# Redesigning a minibinder against ketohydroxyglutarate aldolase

The target is ketohydroxyglutarate aldolase from *Candidatus* Accumulibacter vicinus.

Target sequence: MNEDLLDAVIVTIDDQHLESIQTVADALTLAGMKVSGVLPTVGIISGSVARAAISTLKTVRGVAAVELDQEMRAIGSPRQQ

Starting binder: SSMTEEEFREITKEAARELLRQMAGDLLSDEEIEERVRIIVFYFERAQRKKGVKYESPEEVREAAREVAREVLA

This is the structural model for those sequences.
Amino acid sequence: MNEDLLDAVIVTIDDQHLESIQTVADALTLAGMKVSGVLPTVGIISGSVARAAISTLKTVRGVAAVELDQEMRAIGSPRQQ
Amino acid sequence: SSMTEEEFREITKEAARELLRQMAGDLLSDEEIEERVRIIVFYFERAQRKKGVKYESPEEVREAAREVAREVLA
Repeated sequence: MNEDLLDAVIVTIDDQHLESIQTVADALTLAGMKVSGVLPTVGIISGSVARAAISTLKTVRGVAAVELDQEMRAIGSPRQQ
Repeated sequence: SSMTEEEFREITKEAARELLRQMAGDLLSDEEIEERVRIIVFYFERAQRKKGVKYESPEEVREAAREVAREVLA
């Protein structure tokens, strides 16, 4: 059963939502993402999410892309980010 | 002259490492700091490729790297 597996993800925020990046982060949390970093300088919100919920993250207003973060997965677990 | 990818990476690494040690050196081991430095560099290189972010000088890179390091620690 794979119910508790979370994948590390990088969410790219479109430029028009950078000034409201916390609003986007809150919406991502409601969509199931465990946010670990809000990085406006590089336009990224980082964290973890169940693999099945990745498609939902892509629908959030202000999200330009969602990518699996294989670099973060190789370094450590989501709890240590 | 323009910065090479290697020069950009090294400047980013050194600035991020310095700030992380200043702000969190008592809380994070050297290994934990290096993990965050690697992540910060990855995010910076990704922003250049995906969003077209360009820096005109080494000092602009240092300032941005310091800011991202602060954001990572928040």

All structures here are modeled, so read every effect on binding as a prediction rather than a measurement.

## F42K, F44A, A47L and K51M

Binder F42 touches target I10, F44 and A47 meet target V42, and K51 bonds to the target's I13 backbone and D15. What happens when all four change?

The variant scores far below the starting design, which remains the incumbent. No reliable binding arrangement emerges, so contacts cannot single out a cause.

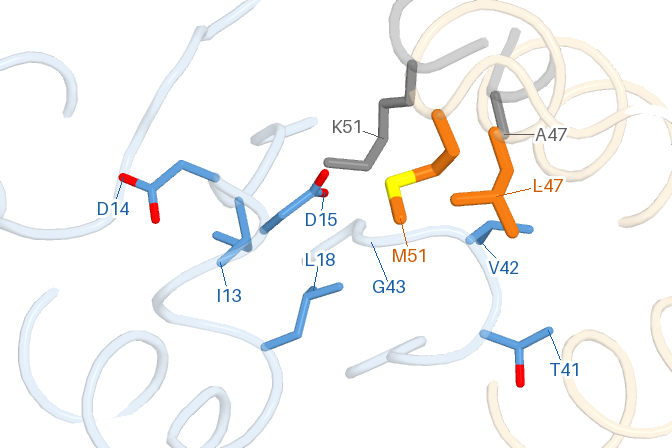
K51M and A47L on the earlier pose near target I13, D15 and V42, with old side chains gray, new ones orange and target residues blue. Only one of the repeated predictions is pictured each time, with dashes for its possible hydrogen bonds; the text goes by what most predictions agree on, which may be fewer bonds.

## E14N, R46Y, A47G and V53I

Binder R46 touches target I10, hydrogen-bonds to target T12 and pairs with target E67. A47 meets target V42, while binder E14 and V53 lack lasting contacts. Does replacing them matter?

The prediction is about level, and the incumbent stays. Y46 touches target I10 and I44 and hydrogen-bonds to target E67. G47 nearly loses target V42, but I53 reaches it, so gains and losses may cancel.

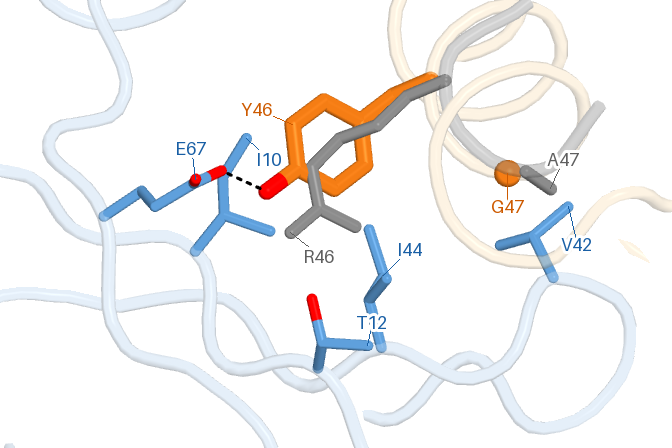
R46Y and A47G beside target I10, V42, I44 and E67.

## E35R, R36L, F44M and A47L

Binder E35 rests against target I75, R36 has no regular partner, and F44 and A47 meet target V42. How does this set fare?

It is predicted to destabilize the complex severely, and yields no dependable pose. A47L, shared with the first variant, becomes a suspect.

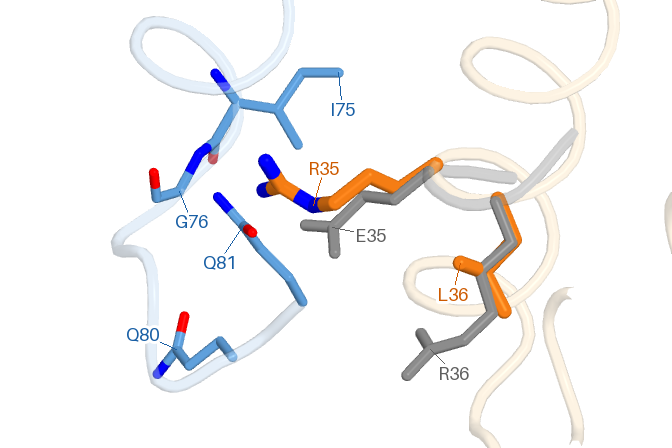
E35R and R36L on the earlier pose near target I75 and G76.

## R36L, I39E, Y43F and R46F

Binder R36 lacks a partner, I39 touches target M72, Y43 covers target I10, L39 and I44, and R46 engages target I10, T12 and E67. What do these changes bring?

The variant is predicted to bind better and becomes the incumbent. E39 forms a salt bridge with target R73, F43 touches target L39, I44 and S46, and F46 spans target I10, I44, E67 and M72. L36 stays unengaged. The phenyl rings plausibly suit this largely hydrophobic surface, though no change is isolated.

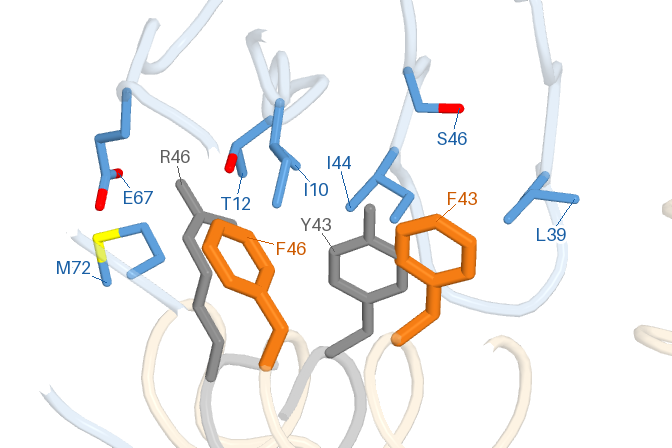
Y43F and R46F against target I10, L39, I44 and M72.

## F46R

Binder F46 lies against target I10, I44, E67 and M72. What if arginine returns?

The reversal comes out behind in the prediction. R46 regains its salt bridge with target E67 but loses the other partners, suggesting that covering the hydrophobic patch is worth more than the charge pair.

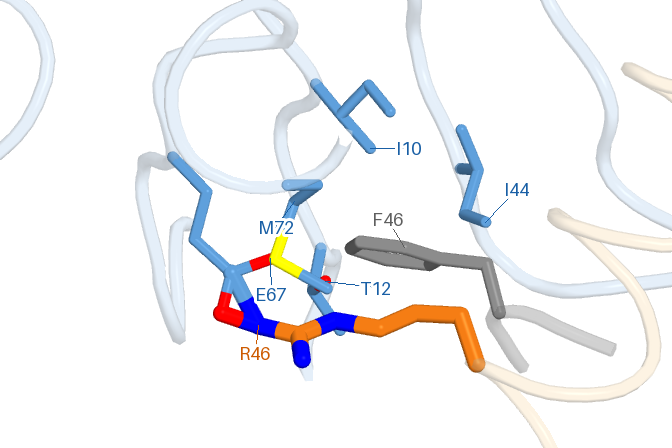
F46R among target I10, I44, E67 and M72.

## F43Y, F44L, F46Y and A47L

Binder F43 and F46 share target I44, while F44 and A47 share target V42. How do two tyrosines and two leucines compare?

They score far below the incumbent, without a trustworthy pose. Burying hydroxyls could be costly, but A47L is again present.

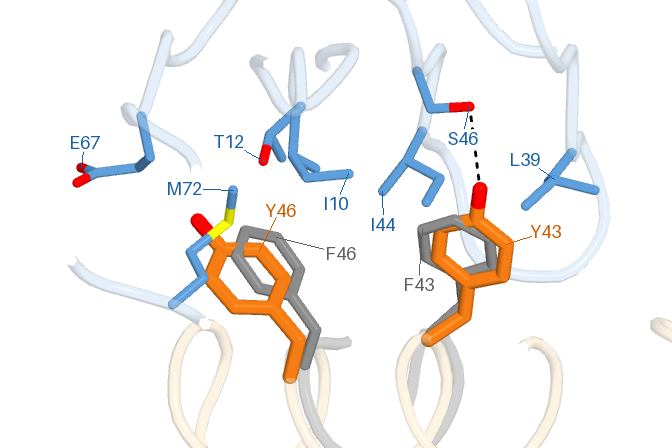
F43Y and F46Y near target I10, L39, I44 and E67.

## A47L

Binder A47 sits against target V42. What does leucine do by itself?

It is predicted to be very harmful, leaving no convincing complex. Since glycine appears tolerable here, leucine probably overfills a tight space. This change could suffice to explain the earlier losses that include it.

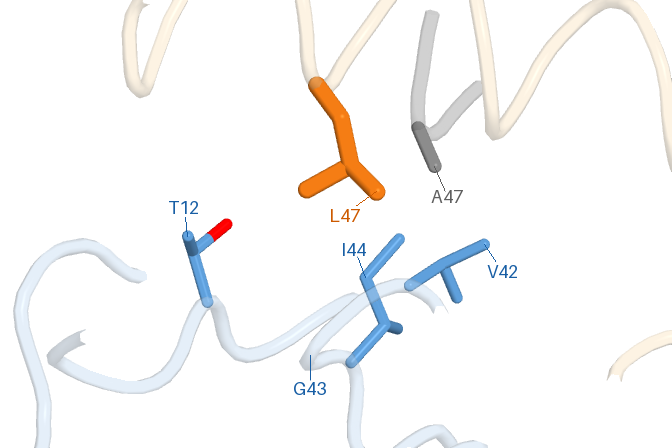
A47L beside target T12, V42, G43 and I44.

## F43W and K51L

Binder F43 touches target L39, I44 and S46. K51 contacts target T12 and G43 and bonds to the target's I13 backbone and D15. What follows from a larger ring and an uncharged chain?

Predicted binding is worse. W43 adds target I10, but L51 keeps only target T12. Losing lysine's hydrogen bond and salt bridge is a likely cost, although tryptophan may contribute.

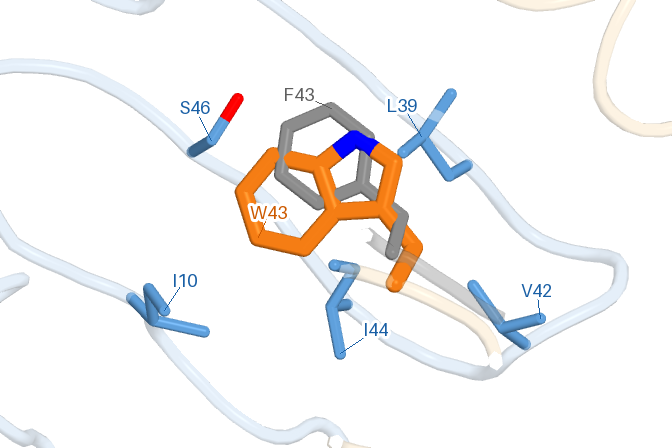
F43W against target I10, L39, I44 and S46.

## F43V and E67M

Binder F43 spans target L39, I44 and S46, and the binder's own E67 touches target T41. How do valine and methionine serve?

The pair scores below the incumbent. M67 still meets target T41, whereas V43 loses target S46, hinting that valine is too short.

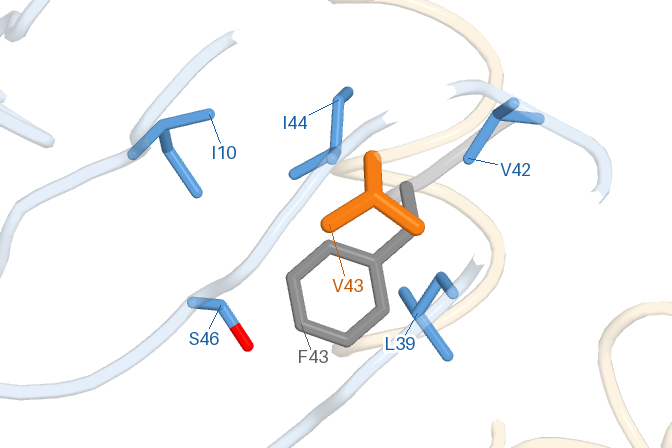
F43V near target L39, I44 and S46.

## F42Y, F43W, K50F and K51R

Binder F42 touches target I10, M72 and R73, and F43 meets target L39, I44 and S46. K50 and K51 pair with target E67 and D15, respectively. What does added bulk do?

The variant falls far behind in the prediction. Y42 hydrogen-bonds to target D69 but loses target R73, W43 trades target I44 for I10, and R51 retains lysine's partners. F50 disengages, so its lost salt bridge is one plausible cause.

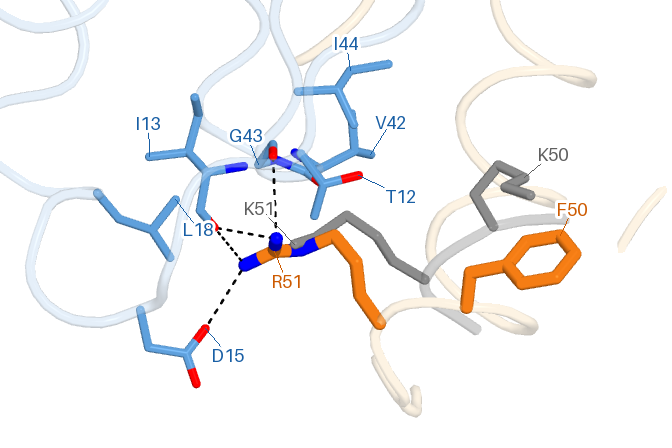
K51R and K50F near target T12, I13 and D15.

## F42Y, F43Y, R49E and E71L

Binder F42 and F43 cover the hydrophobic patch, and R49 has no lasting contact. Binder E71 lies along target L39, P40 and T41, hydrogen-bonding to that threonine's backbone and side chain. Where does this variant land?

It is predicted to bind far worse, with no credible pose. Leucine cannot make glutamate's hydrogen bonds, which may matter, but the other changes could share the blame.

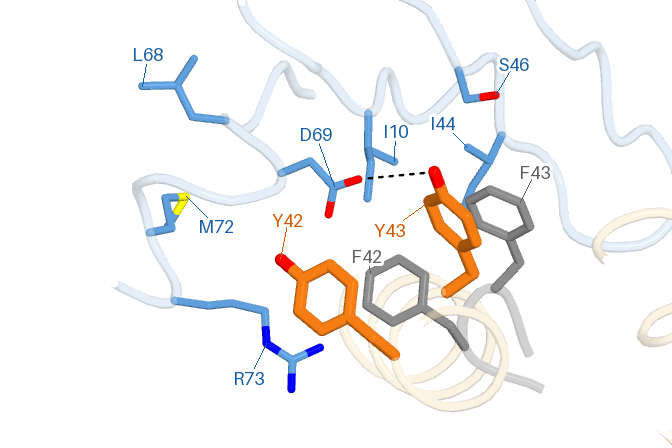
F43Y and F42Y near target I10, I44, D69 and M72.

## V53I and E67R

Binder V53, in a loop, has no consistent target contact, and binder E67 touches target T41. What comes of an extra carbon and a reversed charge?

Together they are predicted to stabilize the complex, and both carry forward. I53 reaches target V42, while R67 still touches target T41. The added hydrophobic contact is an appealing explanation, though charge may also help.

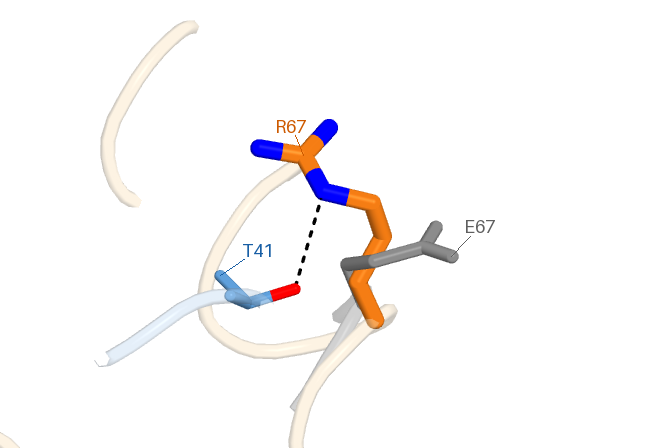
E67R beside target T41.

## I53V and Y55F

Binder I53 rests on target V42, which binder Y55 only grazes. Does trimming both make a difference?

The variant scores below the incumbent. Neither new residue holds contact with the target, supporting the idea that isoleucine's reach matters, although Y55F confounds the comparison.

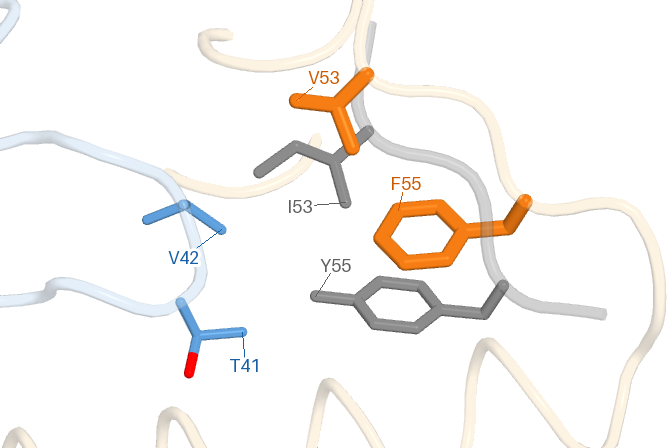
I53V and Y55F near target T41 and V42.

## F44V and F46I

Binder F44 touches target V42, and F46 covers target I10, I44 and M72. How do smaller, branched side chains perform?

They are predicted to be very harmful. I46 loses target M72, V44 only skims target V42, and binder I53 loses that valine too. Thinner packing across both patches probably explains the drop.

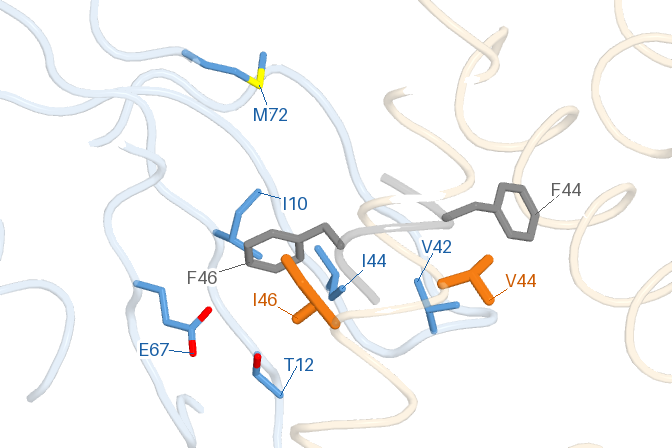
F46I and F44V near target I10, V42, I44 and M72.

## F44M

Binder F44 leans on target V42. What does a flexible methionine do in its place?

It comes out ahead in the prediction and joins the incumbent. M44 merely brushes target V42, and binder F43 gains target I10. That gain also appears in the two preceding variants, both losers, so the contacts do not explain the improvement.

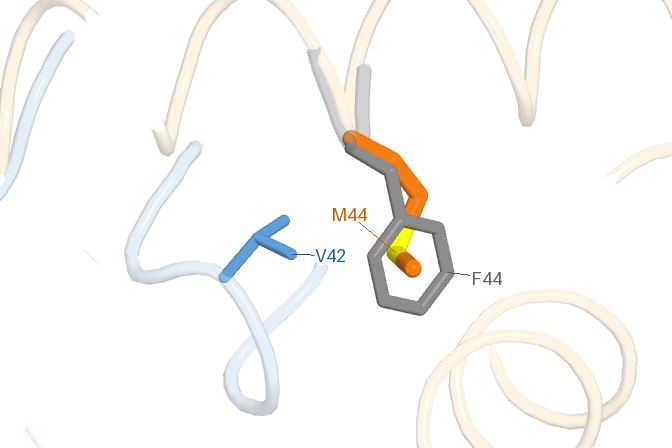
F44M beside target V42.

## K13R

Binder K13, on the first helix, makes no sustained target contact. Does arginine alter anything?

The change is predicted to be harmless but brings no gain, so it is not kept. R13 is also unengaged, and preserving the charge probably leaves little to differ.

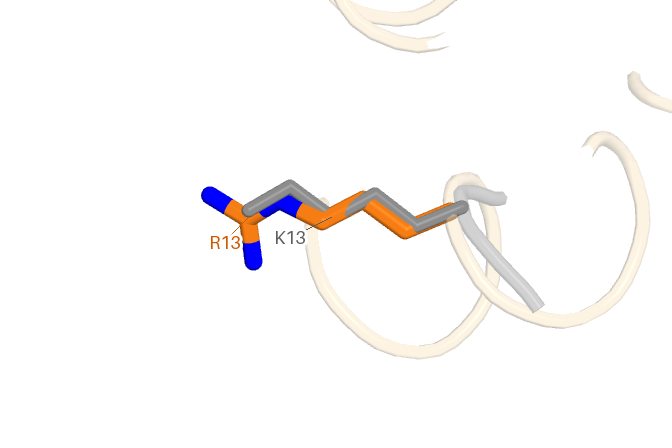
K13R, with no target residue close enough to draw.

## K51D and V72S

Binder K51 engages target T12, I13, D15 and G43, while V72 grazes target L39. What happens with aspartate and serine?

The variant scores far below the incumbent and has no reliable pose. Aspartate would forfeit lysine's bonds and likely repel target D15, though V72S may also disturb packing.

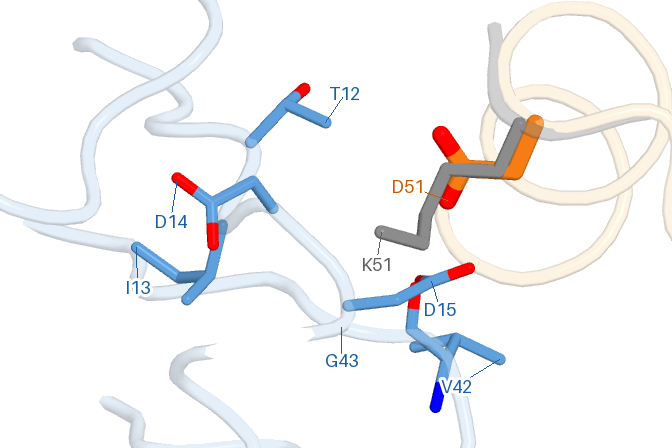
K51D on the earlier pose near target T12, I13 and D15.

## What this target wants

The best design carries R36L, I39E, Y43F, F44M, R46F, V53I and E67R, and is predicted to bind far better than the start.

Final binder: SSMTEEEFREITKEAARELLRQMAGDLLSDEEIEELVREIVFFMEFAQRKKGIKYESPEEVREAARRVAREVLA

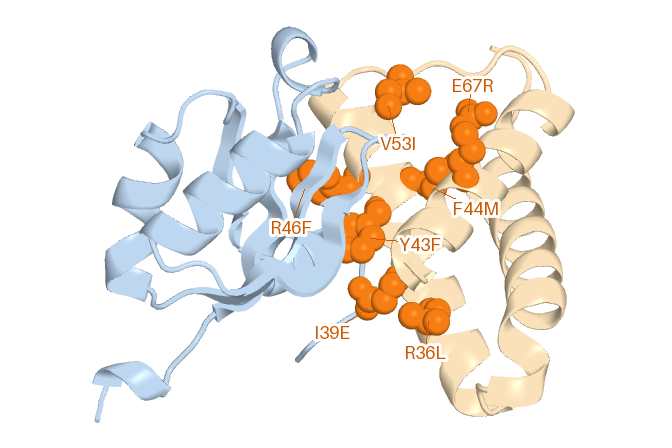
The final complex, with the target pale blue, the binder pale orange and changed side chains as orange spheres.

The predictions favor phenylalanines at binder positions 42, 43 and 46 on the second helix, covering target I10, L39, I44 and M72, with the clearest evidence at 46. Around target V42, they favor a small residue at 47, methionine over phenylalanine at 44, and probably isoleucine at 53.

Polar contacts border this core. Binder E39, K50 and K51 pair with target R73, E67 and D15, respectively, and binder E71 hydrogen-bonds to target T41, which binder R67 and V68 also touch. None of these is tested alone.

The clearest thing to avoid is leucine at binder position 47. Combined changes also argue against shrinking the rings at 43 or 46, placing tryptophan at 43, or giving up the positive charges at 50 and 51 or the glutamate at 71.